Biochemist: The target is thioredoxin from Paenibacillus.

Target sequence: MIEISELQLKAAQVQSQSLSAVELFFRQWDAVFIHSPFCGTCQLASRMLNIVEVTNPKLEIAAVNVSSIPVWVNALRIESVPCLLVWDHREGMGSVDKIYAFHSVSHIYERLNPRREEETSS

Starting minibinder: PRESEREAVVDHFLDPLLRRGSVSREVAERFVEKLFEVADSPSPELIADAIEFFQRHRGSFRDFLRRHQ

Backbone model:
């Protein structure tokens, strides 16, 4: 996963504090993983996401330290870490979903909606 | 040591797939290599979980390896 720099996140928060602007910024990635170095379960969640990403290189997942986005934590109503933000890119703004339970690698993979065409042929 | 650990994972966890011929040993070894690269000293539970994921979704991984040979 690519960690978004604290400097980039702070600059983005100054420029944009509405929920729609936050969502637009994060929809650059297929999913966004919200974590903390003080979170004991975040390491396992991160490993699960890394497994998904290396076996599916078309997926782009960003990682964000929760302490770097205090304004956006409030706007998104993030209740705990680890938290995975996912979107259905076929739908308009306001489609963000928050995943707090990391049951299995397959479960997480099945919740993702790639921006790039992923054919499930009929 | 690390190489032998990966071989033990392939032999122990992926043996049914190898015996059926549904995946080549080369593909199985490459997946386990990637698993250990991203999950540094994974627990047996995470290994089993990752193997279940691989069994369900190995088509994407095989396509990736094919394009990057």
């Amino acid at each position: 996963m690519i960690e978004i720099s604290e400097l980039q996140l702070k600059a983005a928060q100054v420029q944009s504090q509405s929920l729609s602007a936050v969502e637009l910024f994060f929809r650059q990635w297929d999913a966004v993983f919200i974590h903390s170095p003080f979170c004991g379960t975040c390491q396992l969640a991160s490993r699960m996401l890394n497994i998904v990403e290396v076996t599916n290189p078309k997926l782009e997942i960003a990682a964000v330290n929760v302490s770097s986005i205090p304004v956006w934590v409030n706007a998104l109503r993030i209740e705990s870490v680890p938290c995975l933000l996912v979107w259905d890119h076929r739908e308009g703004m306001g489609s963000v979903d928050k995943i707090y339970a990391f049951h299995s690698v397959s479960h997480i993979y099945e919740r993702l909606n790639p921006r790039r065409e992923e054919e499930t042929s009929s | 040591p690390r190489e032998s650990e990966r071989e033990a994972v392939v032999d122990h966890f992926l043996d049914p797939l190898l015996r059926r011929g549904s995946v080549s040993r080369e593909v199985a070894e490459r997946f386990v290599e990637k698993l250990f690269e991203v999950a540094d000293s994974p627990s047996p539970e995470l290994i089993a979980d990752a193997i279940e994921f691989f069994q369900r979704h190995r088509g994407s991984f095989r396509d990736f390896l094919r394009r990057h040979q």

Structural biologist: All structures and effects here are computed, with outcomes drawn from comparing predicted interfaces rather than from measurements.

Biochemist: What does V38D do to the binder?

Structural biologist: The modelled interface deteriorates. Val38, in the binder's second helix, rests against the target's Asn50, Ile51 and Val54. Aspartate gives up that packing and makes a backbone hydrogen bond to the target's Gln43 instead, while the binder's Leu46 loses touch with Ile51. A charge probably suits this largely nonpolar patch poorly. We keep the starting sequence as the working design.

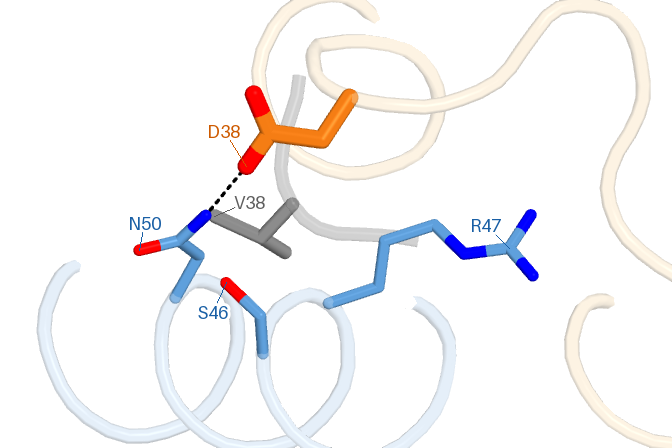
V38D near the target's Ser46, Arg47 and Asn50, with the old binder laid onto the new pose; old side chains are gray, new ones orange and target residues blue. Each close-up shows one of several predicted models, with close polar atoms joined by dashes; some don't hold up in repeat predictions, and the text doesn't count them.

Biochemist: How does D40S/A50Q/E52H fare?

Structural biologist: It is predicted to diminish binding sharply. In the working design, Asp40 makes a backbone hydrogen bond to the target's Arg47, Ala50 sits against the target's Ile51, and Glu52 only grazes the target's Ser106. The variant has no reliable placement. Polar glutamine may be unwelcome beside an isoleucine, but the three effects cannot be separated.

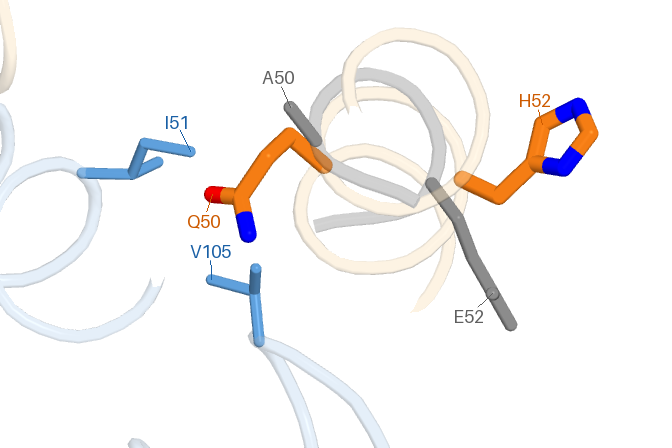
A50Q/E52H laid onto the earlier pose, beside the target's Ile51 and Val105.

Biochemist: And A39M/L46M/S60D?

Structural biologist: That ranks far lower, with no dependable docking. The binder's loop residue Ala39 normally leans on the target's Arg47, and Leu46, in its third helix, nestles among the target's Leu44, Arg47 and Ile51. Methionines might fit those spaces badly, or the trouble could be the new charge at binder position 60, on the interface's edge.

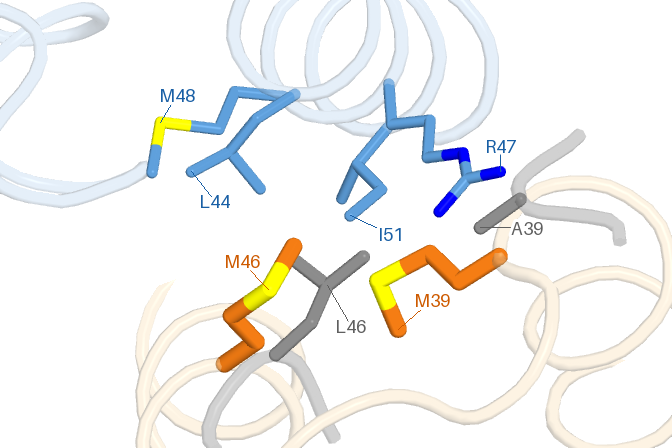
L46M/A39M with the target's Leu44, Arg47, Met48 and Ile51.

Biochemist: What about D40W/A50I/S60I?

Structural biologist: It is predicted to be tolerated, ranking about level, so the working design stays. The binder's Trp40 keeps the backbone hydrogen bond to the target's Arg47, suggesting that aspartate is not essential, and Ile50 still meets the target's Ile51. The binder's Ile60 adds packing on the target's Thr55 and Tyr109, but Phe31 and Leu35 lose their target contacts. Gains and losses may cancel.

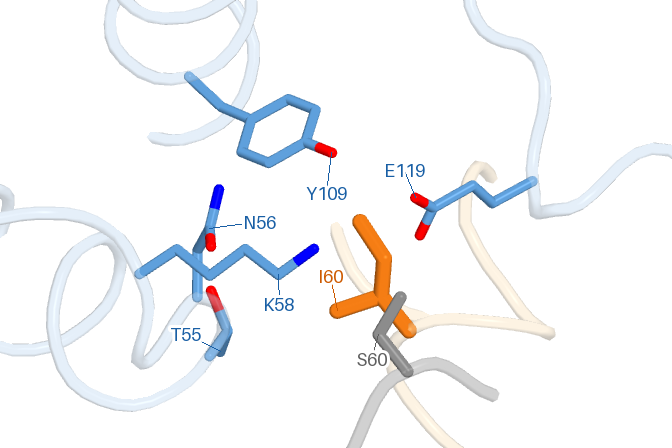
S60I with the target's Thr55, Asn56, Lys58 and Tyr109.

Biochemist: What happens with L46K/E52A/F61L?

Structural biologist: The modelled interface deteriorates badly, and the binder's position becomes uncertain. Lysine brings a positive charge to a site bordered by the target's Leu44, Ile51 and Arg47, a plausible mismatch with both the nonpolar groups and the like charge. However, the binder also loses the Phe61 ring that lies on the target's Thr55.

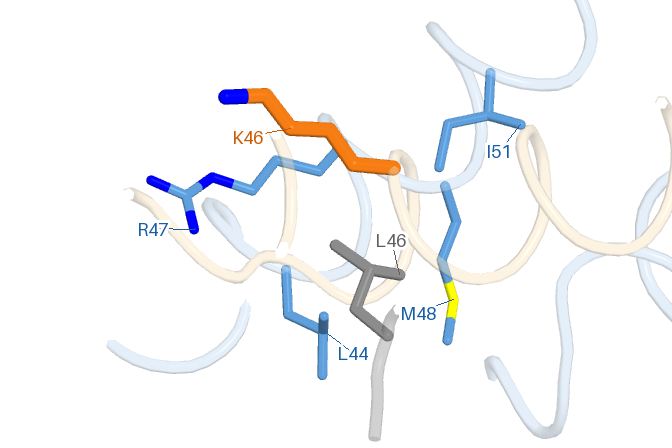
L46K laid onto the earlier pose, among the target's Leu44, Arg47, Met48 and Ile51.

Biochemist: How about F53Y?

Structural biologist: It is expected to hurt a great deal. Phe53, in the binder's third helix, reaches between the target's Ile51, Val52 and Thr55 on one side and Val105, Ser106 and Tyr109 on the other. Tyrosine adds only a hydroxyl, yet no convincing complex emerges. I infer that this mostly nonpolar groove lacks room, or a partner, for it.

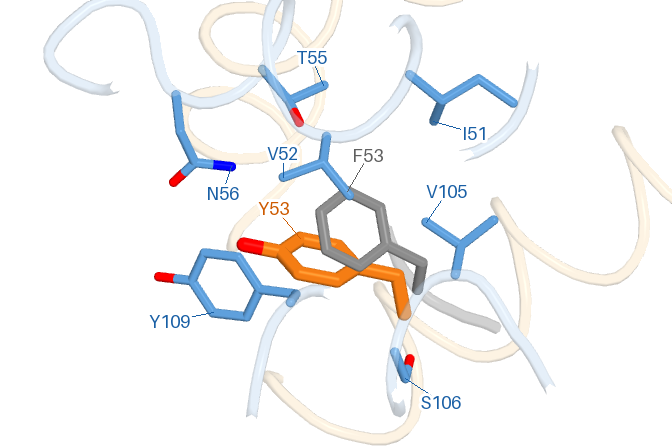
F53Y laid onto the earlier pose, with the target's Ile51, Val52, Thr55, Val105 and Tyr109.

Biochemist: Where does V38Q/S60D/F61I land?

Structural biologist: It ranks much lower and finds no settled orientation. Glutamine puts a polar group where the binder's Val38 covers the target's Ile51 and Val54, echoing V38D. Aspartate also returns at binder position 60, and isoleucine replaces the ring against the target's Thr55, so the cause remains open.

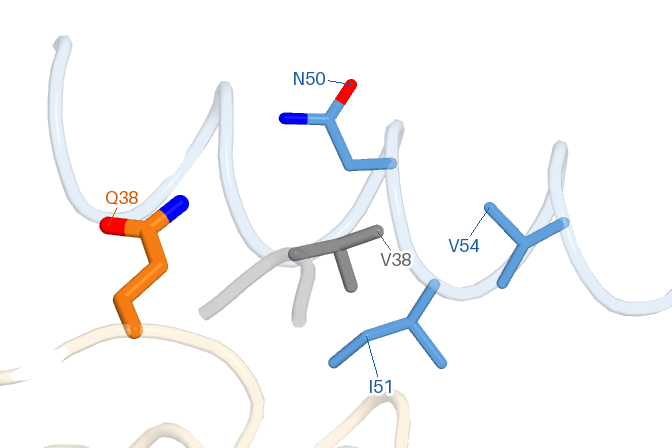
V38Q laid onto the earlier pose, beside the target's Asn50, Ile51 and Val54.

Biochemist: What is the effect of E29R/R56K/H57Y?

Structural biologist: It is predicted to boost binding, and becomes the working design. The binder's His57, in the loop after the third helix, packs only on the target's Tyr109. Tyrosine there spreads across Ser106, Tyr109 and Glu110 and hydrogen bonds to Glu110. The binder's Lys56 preserves arginine's salt bridge to that glutamate, while position 29 has no lasting target contact either way. The longer, hydroxyl-tipped ring is a plausible contributor, though no variant isolates it.

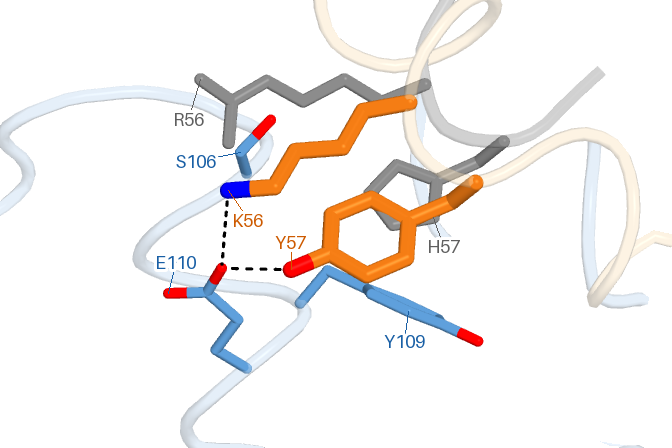
H57Y/R56K with the target's Ser106, Tyr109 and Glu110.

Biochemist: On that background, what does V38I/F53Y/R67A do?

Structural biologist: The modelled interface deteriorates severely, leaving no trustworthy arrangement. Isoleucine enlarges the binder's Val38 against the target's Ile51 and Val54, and Arg67 only brushes the target's Pro57 before its removal. Tyrosine in the groove may be explanation enough, given its earlier result alone.

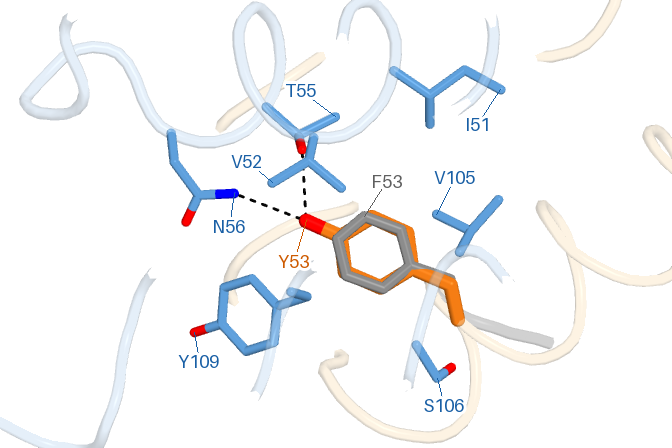
F53Y with the target's Ile51, Val52, Thr55, Val105 and Tyr109.

Biochemist: And L46F?

Structural biologist: That is predicted to be highly damaging. The binder's Leu46 fits against the target's Leu44, Arg47 and Ile51, whereas the phenylalanine variant cannot be placed with confidence. Both side chains are hydrophobic, so the site probably selects for shape as well.

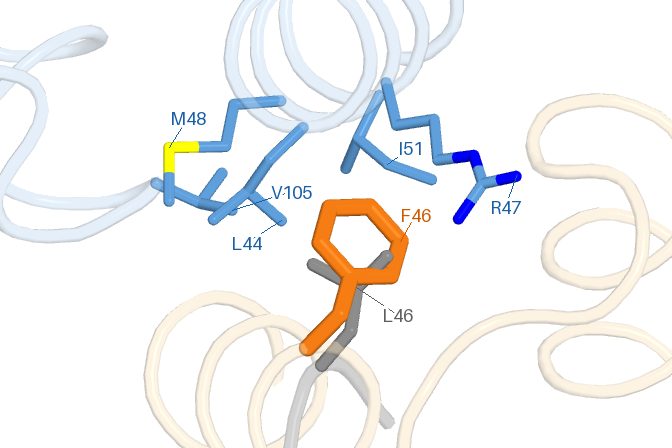
L46F among the target's Leu44, Arg47, Met48, Ile51 and Val105.

Biochemist: What comes of D49A?

Structural biologist: It is expected to hurt substantially. Asp49, on the binder's third helix, lies against the target's Ser104 and Val105 and hydrogen bonds to the backbone of Val105. Carboxylates are good partners for exposed backbone NH groups near the start of a helix. Alanine cannot make that bond, and the docking becomes unreliable, which suggests the aspartate is an anchor.

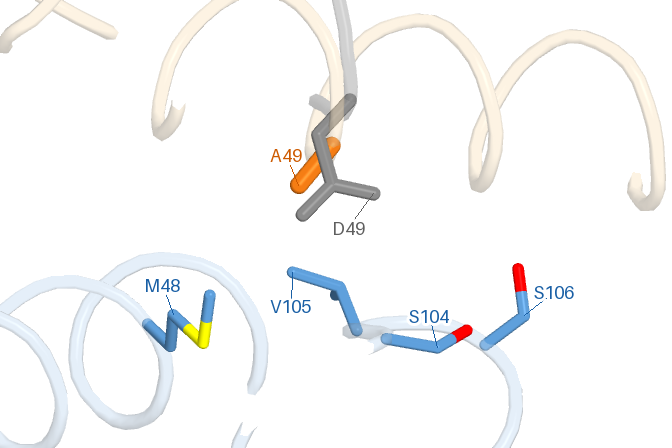
D49A beside the target's Met48, Ser104, Val105 and Ser106.

Biochemist: How does L46V/Y57T/F61T compare?

Structural biologist: It ranks far lower, without a well-defined complex. All three binder side chains shrink. Valine may fall short of the target's Leu44 and Ile51, and threonines are unlikely to replace Tyr57's reach to the target's Glu110 or Phe61's cover of the target's Thr55, Asn56 and Tyr109. Their individual shares are unknown.

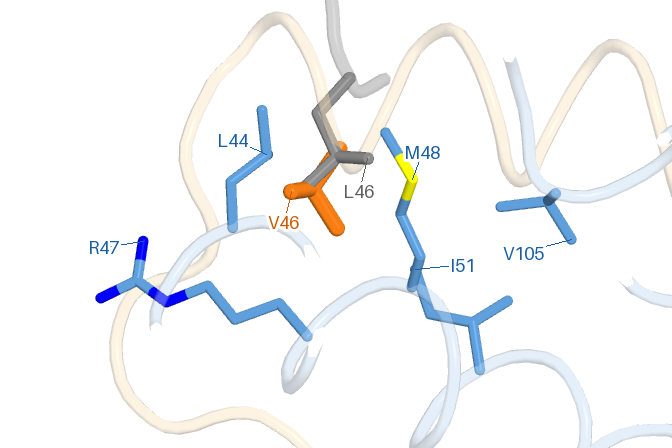
L46V with the target's Leu44, Arg47, Met48, Ile51 and Val105.

Biochemist: What about F64L?

Structural biologist: It is predicted to diminish binding. Phe64, in the binder's fourth helix, now rests on the target's Thr55, while leucine touches the target's Pro57 instead. The binder's Phe61 also comes away from the target's Asn56 and Tyr109, and Ala50 from the target's Ile51. The larger ring may help seat its neighbours, and we retain it.

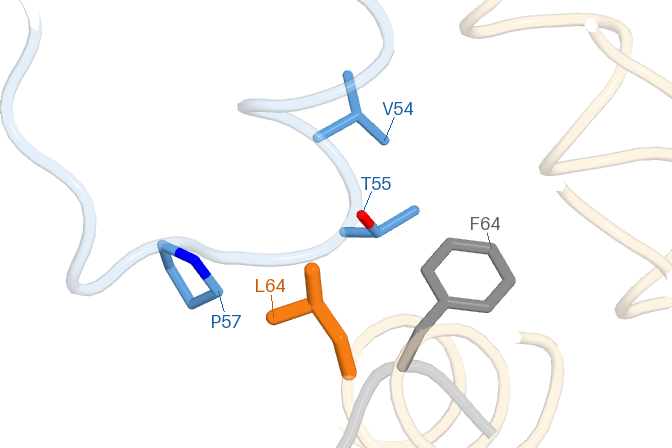
F64L near the target's Val54, Thr55 and Pro57.

Biochemist: What does F53A do?

Structural biologist: The modelled interface improves greatly, and this becomes the working design. The binder's Ala53 keeps contact with the target's Val105, Ser106 and Tyr109 but no longer reaches Ile51 or Val52, and the binder shifts. Its Asp49 gains a hydrogen bond to the backbone of the target's Ser106, Ala39 reaches the target's Ile51, and Phe31 meets the target's Val54. Some packing goes, including the binder's Tyr57 on the target's Tyr109. Perhaps the phenyl ring prevents a better seating, which would also fit the poor showing of the bulkier tyrosine.

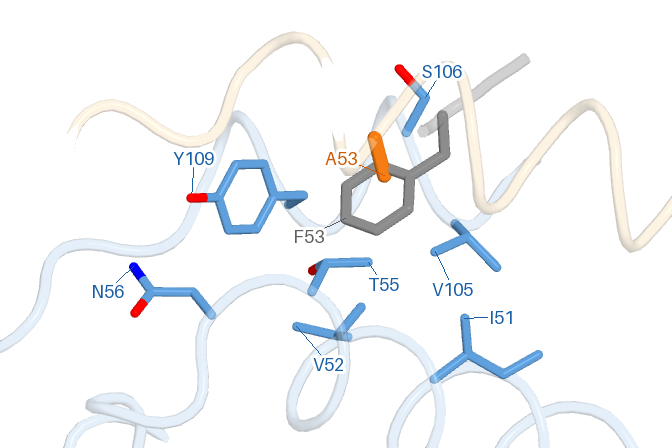
F53A with the target's Ile51, Val52, Thr55, Val105, Ser106 and Tyr109.

Biochemist: From there, how does S60L fare?

Structural biologist: It is predicted to be very damaging, with no credible placement. The binder's loop residue Ser60 has no persistent target contact here, so the contacts do not explain this. Isoleucine is tolerated at that position earlier, though in a different background and with other substitutions.

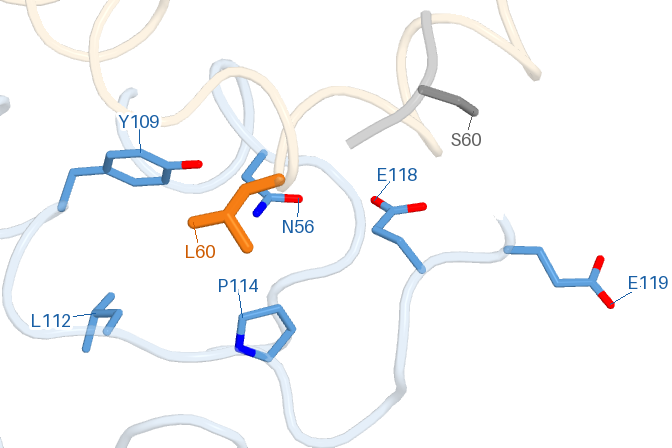
S60L laid onto the earlier pose, near the target's Asn56, Tyr109, Leu112 and Pro114.

Biochemist: And L46F/A50V/D63R?

Structural biologist: The modelled interface deteriorates drastically, and the orientation is unresolved. The binder's Leu46 still packs on the target's Arg47 and Ile51, whereas Ala50 makes only glancing contact and Asp63 nothing steady. Phenylalanine at 46 is the likeliest cause, given its result alone, but the others may contribute.

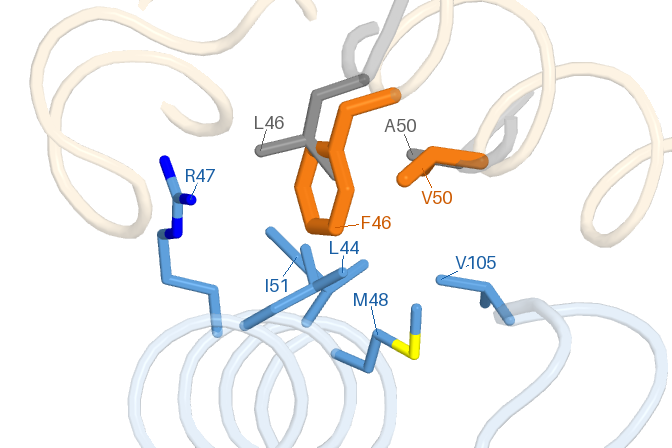
L46F/A50V with the target's Leu44, Arg47, Met48, Ile51 and Val105.

Biochemist: What happens with V38F/D49V/F54N?

Structural biologist: It ranks much lower, again without a reliable complex. Valine cannot reproduce the bonds from the binder's Asp49 to the backbone of the target's Val105 and Ser106, consistent with D49A. The binder's Phe38 might also crowd the target's Ile51 and Val54, and asparagine removes a binder ring from the target's Thr55.

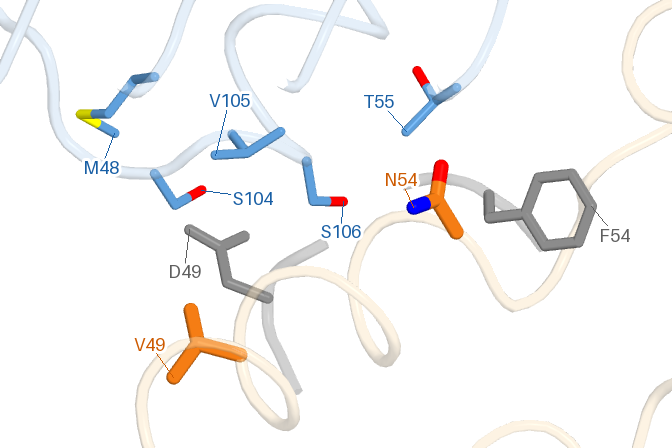
D49V/F54N laid onto the earlier pose, with the target's Met48, Thr55, Ser104, Val105 and Ser106.

Biochemist: Which design comes out best overall?

Structural biologist: The one carrying E29R/F53A/R56K/H57Y, which ranks far higher than the start and has a confidently predicted interface.

Final sequence: PRESEREAVVDHFLDPLLRRGSVSREVARRFVEKLFEVADSPSPELIADAIEAFQKYRGSFRDFLRRHQ

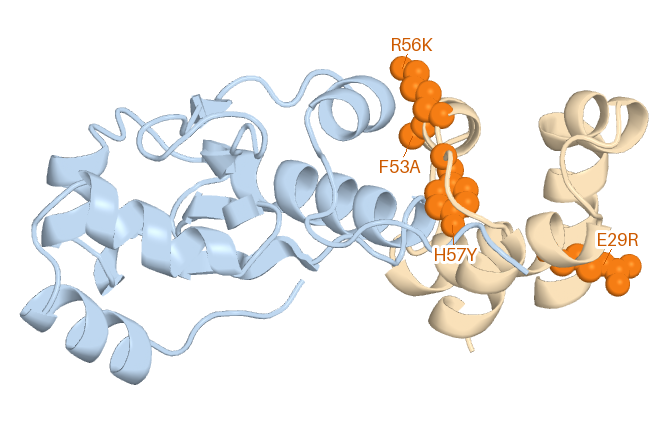
The whole final complex, with the target pale blue, the binder pale orange and side chains that differ from the start as orange spheres.

Biochemist: So what does this target want from a binder?

Structural biologist: The predictions favor nonpolar cover for the target helix bearing Arg47, Ile51, Val54 and Thr55. The binder supplies it through Phe31, Leu35, Val38, Ala39, Leu46 and Phe54, with Phe64 on the target's nearby Pro57. Leucine at 46, valine at 38 and phenylalanine at 64 are each preferred to the single substitution tested there.

Along the target's other contacted helix, they favor the binder's Asp49 bonding to the backbone of Val105 and Ser106, a small alanine at binder position 53, and a positive side chain at 56 pairing with the target's Glu110. The binder's Tyr57 belongs to a favorable combination, but ends up against the target's Asn56, so its earlier hydrogen bond appears dispensable.

In the binder, they argue against aspartate at 38, phenylalanine at 46, losing the carboxylate at 49, aromatic bulk at 53 and, in the final background, leucine at 60.